The starting design is an 87-residue helical minibinder that lays its third and fourth helices against the target, a DUF1232 domain-containing protein from a Myxococcales bacterium.

Target sequence: MALSQHASELFDSLCKDFEPVHLIHLKDEMRAQLDNFREAANEHEMLPIDLAQELHDKLNVLFRQMGTYSPEQQRLVVGAARYFVSEQDEYPDTETILGLDDDVSVFNHVVALLGRDDLRMHY

Starting design: SIVELVKKIFKVFKERGNDKAIKKLKKIIRKFVKGKIGIKEFLNQLSYLILANDVDDDISSMAVKAYKEASDGGYDDLYEALSKLVN

Folding the sequences together gives this model.
């Protein structure tokens, strides 16, 4: 599935340099975002909590293997994680299904580039 | 501090019985105290070890503080303290 122009531009802006110590914090932020989604799901019947859980868990698989990737590949993984933890604009999107569609598309783009089709998500 | 971060990582691996991770941690420390890697690379290698082993006991704030301490300089006692942890 091809990325929208907005998703591609935001993702590219997030694929920037990092210090490895900040990945530990980003991992904490990924967990916090999943908790935020779970809390929101208690309020909204249409929220795909299983999809959010899967995305979080698969990003963590990539994080455990971070030391094995090239610097360029690491930036791609970091970009996908930053995309997941960020809101796509300054205002919360109450239709989280649409927001997760972009998140999953970004993740699938990254795992394809890493040659990790075993992690590809279906939504 | 950096020493406190390293002690915490040792504690986590010891509690899990993860001898492989303990050996890796000791190797990273030995590289640093022998001058084979600098402080930034030492902390980078620690960070990847933390990620690879899911060390998740509120360690992120401790790691960030250790990284800031490294950026600010002043490590005269660090080599001696870390050498004791691997001997």
């Amino acid at each position: 599935m091809a990325l929208s122009q907005h998703a591609s531009e935001l993702f590219d802006s997030l694929c920037k340099d990092f210090e490895p110590v900040h990945l530990i914090h980003l991992k904490d932020e990924m967990r916090a975002q999943l908790d935020n989604f779970r809390e929101a799901a208690n309020e909204h019947e249409m929220l795909p909590i299983d999809l959010a859980q899967e995305l979080h868990d698969k990003l963590n698989v990539l994080f455990r293997q971070m030391g094995t990737y090239s610097p360029e590949q690491q930036r791609l993984v970091v970009g996908a994680a930053r995309y997941f933890v960020s809101e796509q604009d300054e205002y919360p999107d109450t239709e989280t299904i649409l927001g997760l569609d972009d998140d999953v598309s970004v993740f699938n783009h990254v795992v394809a580039l890493l040659g990790r089709d075993d992690l590809r998500m279906h939504y | 501090s950096i020493v406190e971060l390293v002690k915490k990582i040792f504690k986590v691996f010891k509690e899990r019985g993860n001898d492989k991770a303990i050996k890796k941690l000791k190797k990273i420390i030995r590289k640093f105290v022998k001058g084979k890697i600098g402080i930034k690379e030492f902390l980078n290698q620690l960070s990847y070890l933390i990620l690879a082993n899911d060390v998740d006991d509120d360690i992120s704030s401790m790691a960030v503080k250790a990284y800031k301490e490294a950026s600010d300089g002043g490590y005269d006692d660090l080599y001696e303290a870390l050498s004791k942890l691997v001997n």

From helix 3, the binder's N44, S47 and Y48 surround target P20. Y48 also lies against target M66 and G67 and hydrogen-bonds to Q74, while the binder's L51 meets target L23, I24 and F63. In the following loop, binder D54 forms salt bridges with target K27 and R64. From helix 4, S60 and Y67 rest on target I24 and V21, respectively.

All structures and binding effects here are computed, not measured, and may be mistaken. Each step mutates the working design, the best up to that point, and is compared with it.

## Step 1: position 51

Changing L to F at position 51 gives a large predicted loss. The leucine fits against target L23, I24 and F63, whereas the phenylalanine version cannot be placed reliably on the target. The rigid ring is probably too bulky for this hydrophobic spot.

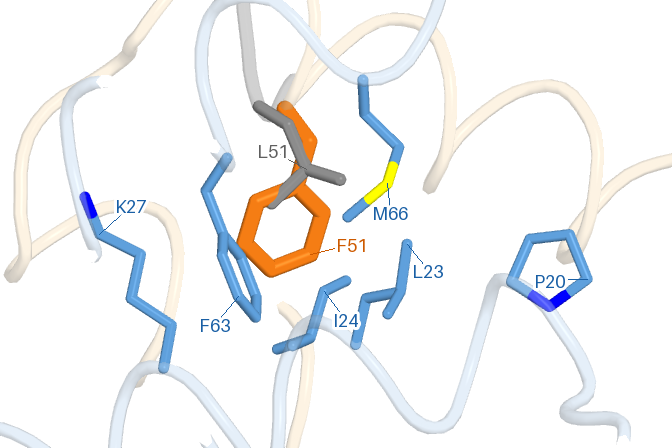
L to F at binder position 51 near target L23, I24 and F63, with the old side chain gray, the new one orange and target residues blue. The close-ups each come from a single predicted structure, whose polar contacts are dashed; the text goes by what most predictions agree on, which may be fewer bonds.

## Step 2: helix 3 and the loop

With S to V at position 47, Y to D at 48, L to F at 51 and D to E at 54, predicted binding is far weaker. Again no dependable binding arrangement emerges. F51 was enough to cause that alone, so this says little about the other mutations.

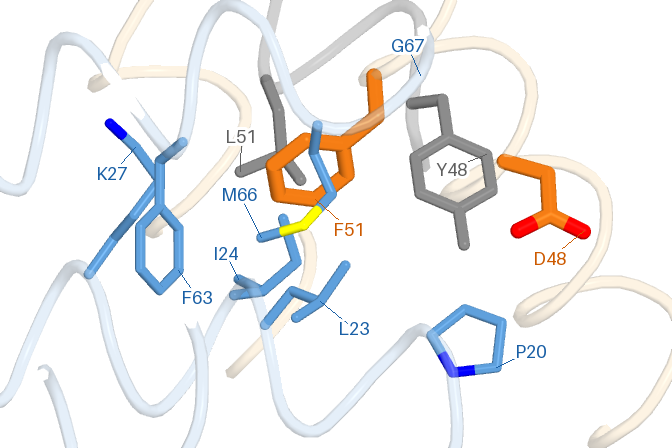
L to F at 51 and Y to D at 48, with target P20, L23, I24 and M66.

## Step 3: position 43

L to F at position 43, in helix 3, is expected to make a stronger binder. The leucine had no lasting target contact, and the ring only grazes target V21. Meanwhile, binder S60 gains contact with target H25, and binder V64 with target H22, so the benefit may come from how helix 4 settles. F43 joins the working design.

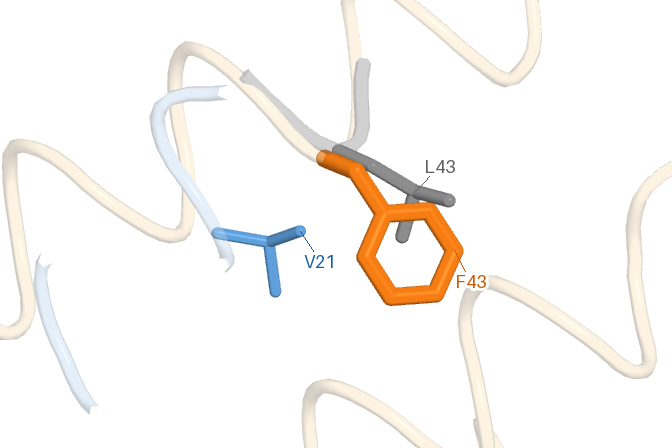
L to F at 43, beside target V21.

## Step 4: helices 3 and 4

The modelled interface deteriorates sharply with F to P at position 43, N to S at 44, D to S at 57 and A to K at 63. Binder K63 reaches target I24 and binder D56 pairs with target K27, but L51 loses target F63 and S60 loses target I24. Proline tends to disrupt helices, making it a suspect, though its effect is not isolated.

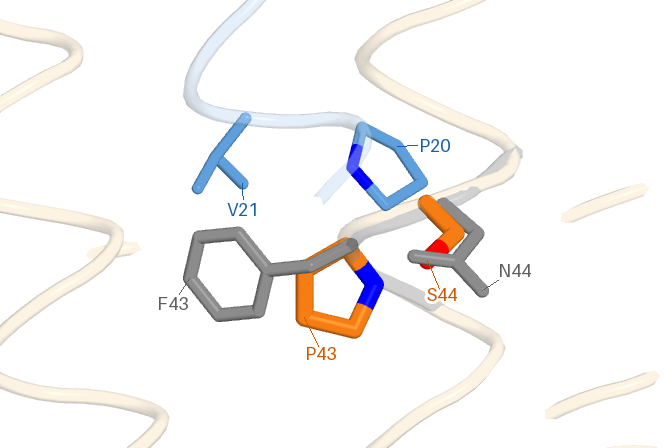
N to S at 44 and F to P at 43, with target P20 and V21.

## Step 5: positions 54 and 61

Pairing D to E at position 54 with S to H at 61 brings a predicted gain. The longer loop acid keeps the salt bridge to target R64 but gives up K27. In helix 4, H61 hydrogen-bonds to target D28, where the serine had no steady contact and S60 previously supplied the bond.

Binder D57 also gains a salt bridge to target R31, and binder V64 settles against target I24 and H25, although L51 slips off I24. Neither mutation can be credited alone, and both are carried forward.

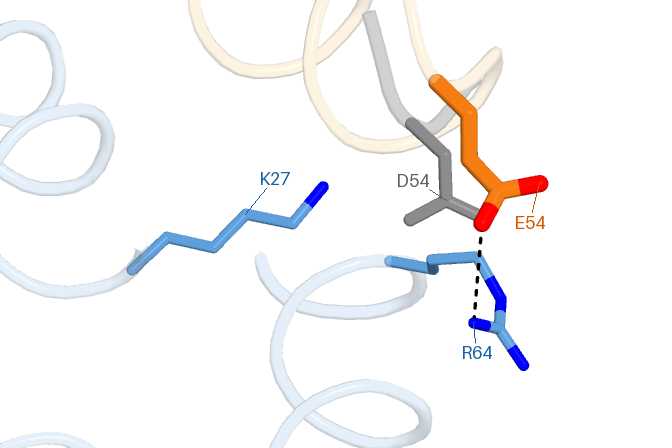
D to E at 54, with target K27 and R64.

## Step 6: position 48

Predicted binding is weaker after Y to L at position 48. Leucine still covers target P20, M66 and G67, and binder S47 gains contact with target V21. But leucine has no hydroxyl to bond with target Q74, which plausibly accounts for the loss.

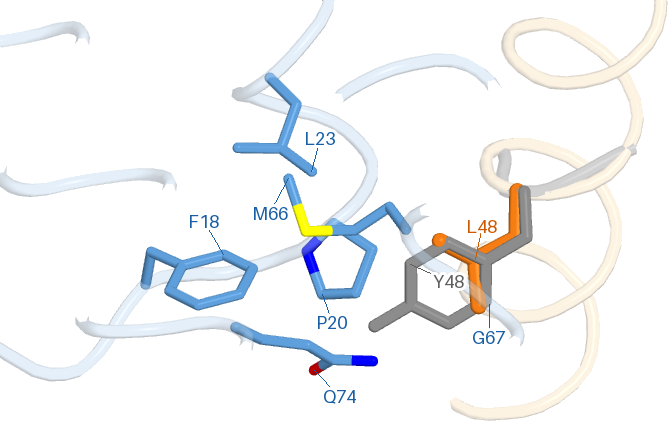
Y to L at 48, with target P20, M66, G67 and Q74.

## Step 7: position 60

S to A at position 60 leaves predicted binding about the same. Both small side chains rest against target I24 from helix 4, suggesting that the hydroxyl now adds little. The working design keeps serine.

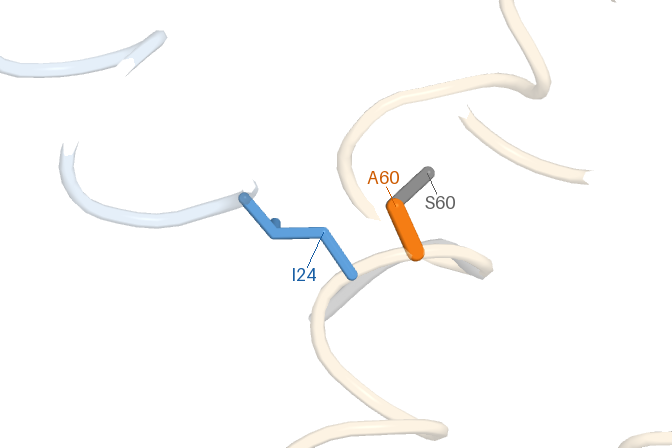
S to A at 60, beside target I24.

## Step 8: positions 48 and 64

A large predicted loss follows Y to P at position 48 and V to L at 64. Proline gives up all the tyrosine's target contacts and may distort helix 3. In helix 4, the leucine keeps target H25 but loses I24, so both helices surrender hydrophobic contact.

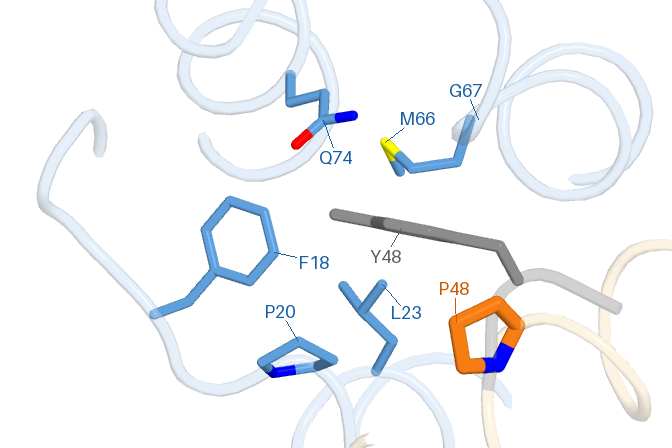
Y to P at 48, with target P20, M66, G67 and Q74.

## Step 9: positions 48, 54, 57 and 67

Combining Y to F at position 48, E to R at 54, D to A at 57 and Y to M at 67 is expected to give a much weaker binder. Binder F48 retains the nonpolar contacts but not the bond to target Q74. R54 puts a positive charge beside target R64, A57 drops the salt bridge to target R31, and M67 loses target E19. These polar losses probably add up.

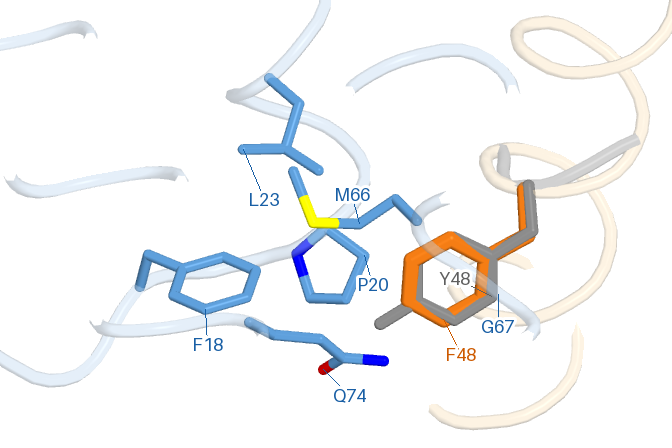
Y to F at 48, with target P20, M66, G67 and Q74.

## Step 10: positions 44, 51, 52 and 61

Predicted binding is far weaker with N to L at position 44, L to W at 51, A to D at 52 and H to K at 61. The model finds no trustworthy placement, leaving no new contacts to inspect. Tryptophan in place of the leucine against target L23 echoes the bulk of step 1, but the other mutations may contribute.

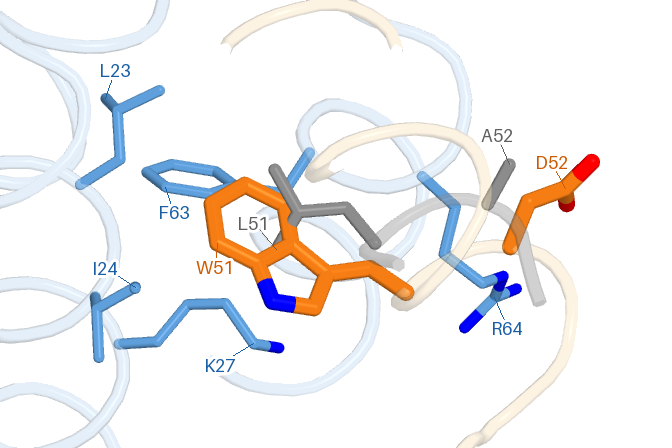
L to W at 51 and A to D at 52, with target L23, I24, F63 and R64.

## Step 11: positions 48, 52, 54 and 63

Y to D at position 48, A to S at 52, E to D at 54 and A to S at 63 together produce a large predicted loss. The binder shifts, and its D48 retains only target P20; a short, charged side chain seems a poor cover for the surface around target M66. The binder's salt bridges from position 54 to target R64 and from D57 to target R31 also disappear.

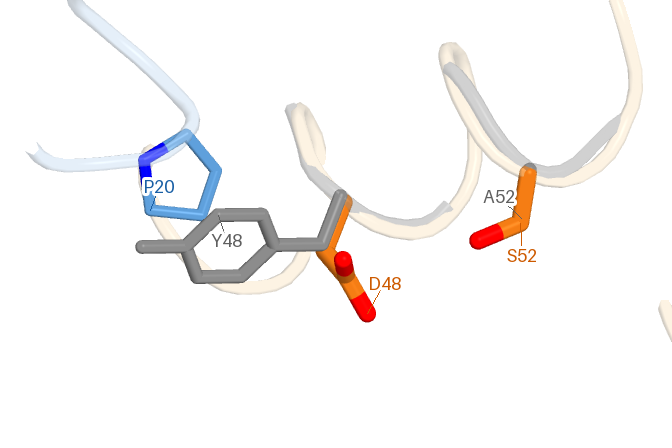
Y to D at 48 and A to S at 52 near target P20, with the old binder laid onto the new pose.

## Step 12: position 52

With A to Y at position 52, in helix 3, the modelled interface deteriorates badly. The alanine only brushed target R64, while the tyrosine lands on target M66 and G67. The binder moves, and its Y48 loses those same residues along with the bond to target Q74. The new ring appears to displace its neighbor.

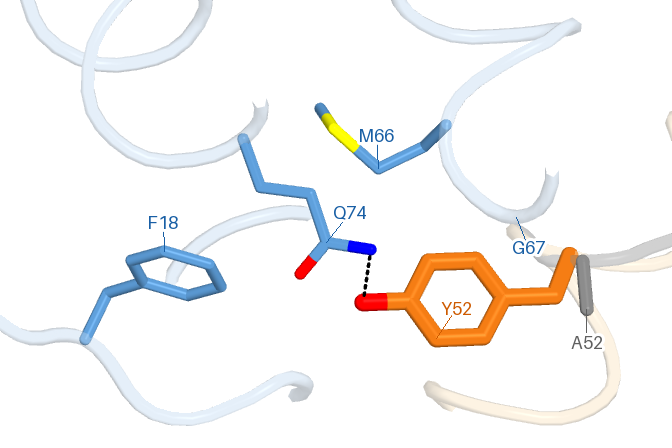
A to Y at 52 near target M66, G67 and Q74, with the old binder laid onto the new pose.

## Step 13: positions 48 and 65

Y to L at position 48 plus K to S at 65 is expected to be a weaker binder. As in step 6, leucine keeps the nonpolar contacts and loses the bond to target Q74. Position 65, in helix 4, makes no lasting target contact with either side chain and offers no evident compensation.

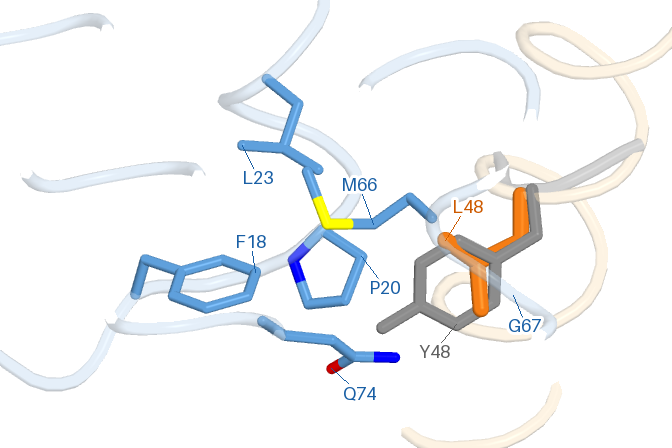
Y to L at 48, with target P20, M66, G67 and Q74.

## Step 14: positions 47 and 48

S to A at position 47 with Y to L at 48 yields a predicted loss. The alanine sits against target V21, where the serine met P20, and binder K40 gains contact with target E19. Neither change seems to make up for the missing bond to target Q74.

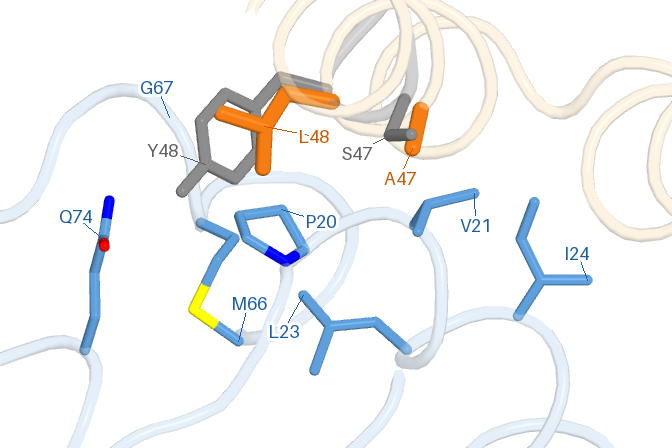
Y to L at 48 and S to A at 47, with target P20, V21, M66 and Q74.

## Step 15: positions 51, 52, 57 and 64

The design with L to A at position 51, A to M at 52, D to R at 57 and V to L at 64 is expected to be a much weaker binder. A51 still touches target L23, and its backbone bonds to target K27. M52 reaches target R64 and G67, while binder Y48 loses G67, recalling the crowding in step 12. Binder R57 cannot pair with target R31, and binder S60 and L64 both lose target I24. The blame may be shared.

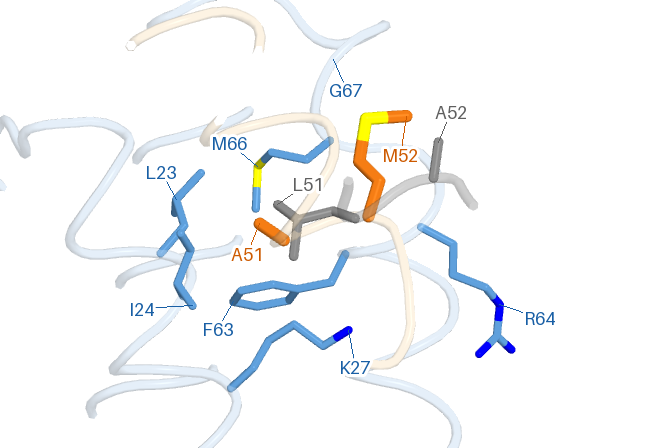
L to A at 51 and A to M at 52, with target L23, K27, R64 and G67.

## Step 16: position 48

Y to W at position 48 makes predicted binding far weaker. The larger ring keeps target P20 and M66 and reaches L23, but loses G67 and Q74. Although binder N44 gains hydrogen bonds, S60 leaves target I24 and binder Y67 loses its bond to target E19. The extra bulk seems to unsettle helix 4 as well.

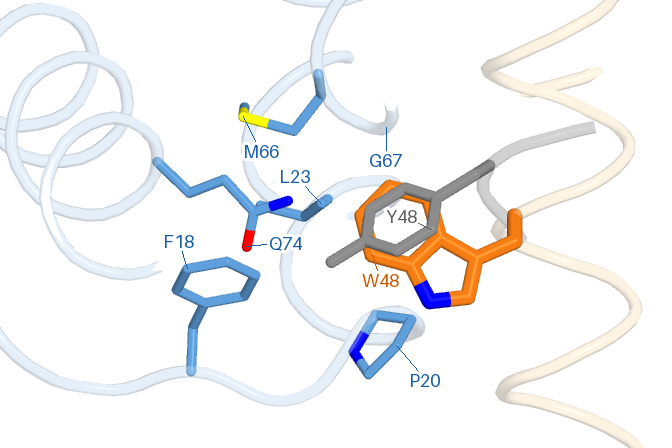
Y to W at 48, with target P20, L23, M66, G67 and Q74.

## Step 17: positions 47, 48, 68 and 79

The modelled interface improves with S to A at position 47, Y to L at 48, K to D at 68 and Y to K at 79. A47 and L48 behave as in step 14, where they gave a predicted loss, so the difference lies with the other pair.

In helix 4, D68 hydrogen-bonds to target H22, which the lysine did not engage. Binder Y67 also gains H22, and N44 bonds to target E19 and the backbone of V21. Position 79, in helix 5, has no steady target contact before or after, making D68 the likelier contributor, though it is not tested alone. All four mutations enter the working design.

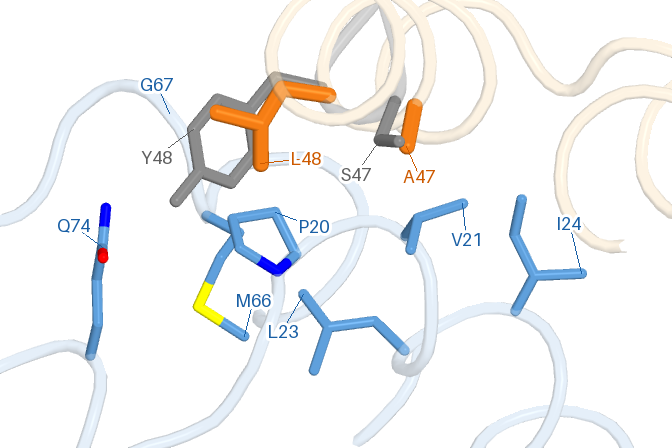
Y to L at 48 and S to A at 47, with target P20, V21, M66 and G67.

## Step 18: position 60

On the new working design, S to A at position 60 again leaves predicted binding essentially unchanged. Either residue lies against target I24, and serine stays.

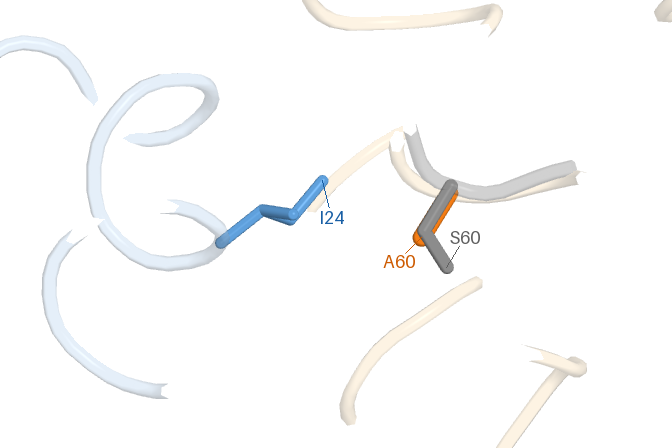
S to A at 60, next to target I24.

## Step 19: positions 43, 54, 64 and 67

F to V at position 43, E to S at 54, V to I at 64 and Y to Q at 67 bring a large predicted loss. Binder V43 and I64 keep their predecessors' contacts. However, S54 forfeits the salt bridge to target R64, Q67 holds target V21 but loses E19 and H22, and D68's bond to H22 goes too. These lost interactions are the likely cost.

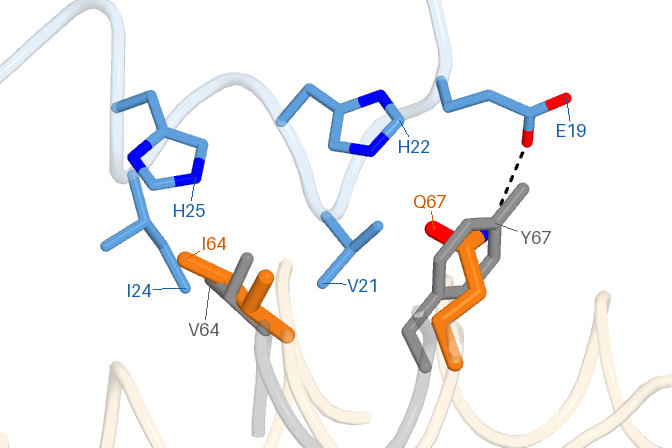
V to I at 64 and Y to Q at 67, with target E19, V21, H22, I24 and H25.

## What this target wants

The best design comes from step 17 and is expected to be a far stronger binder than the start, with a confidently modelled interface. It carries F43, A47, L48, E54, H61, D68 and K79.

Final design: SIVELVKKIFKVFKERGNDKAIKKLKKIIRKFVKGKIGIKEFFNQLALLILANEVDDDISHMAVKAYDEASDGGYDDLKEALSKLVN

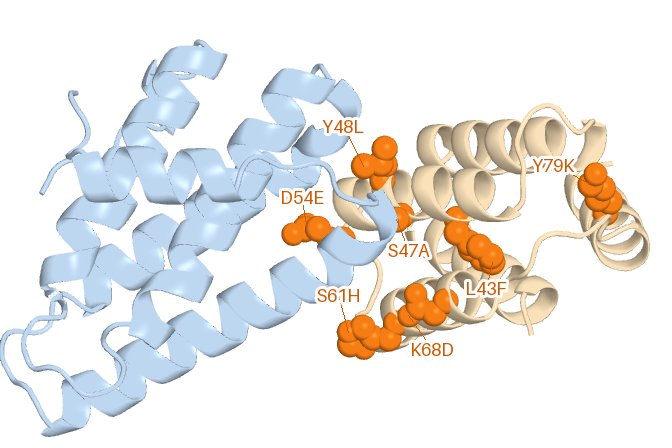
The final complex, with the target pale blue, the binder pale orange and side chains that differ from the start as orange spheres.

The predictions favor a hydrophobic center with modestly sized side chains: binder L51 against target L23, serine or alanine at 60 against target I24, and binder V64 across target V21, I24 and H25. Phenylalanine helps at 43, on the edge. Position 48 should cover target P20, M66 and G67. Tyrosine there beats leucine and tryptophan as single swaps; the final leucine arrived with other mutations and is not shown to be an advantage.

Around that center, the predictions favor matched polar partners: acids at binder positions 54 and 57 for target R64 and R31, H61 for target D28, N44 and Y67 for target E19, and D68 for target H22. Most of this evidence comes from combined mutations.

They disfavor aromatic bulk at 51 or 52 and tryptophan at 48. Designs that put proline in helix 3, aspartate at 48 or arginine in place of the acids at 54 or 57 also fare poorly in the predictions, though always alongside other changes.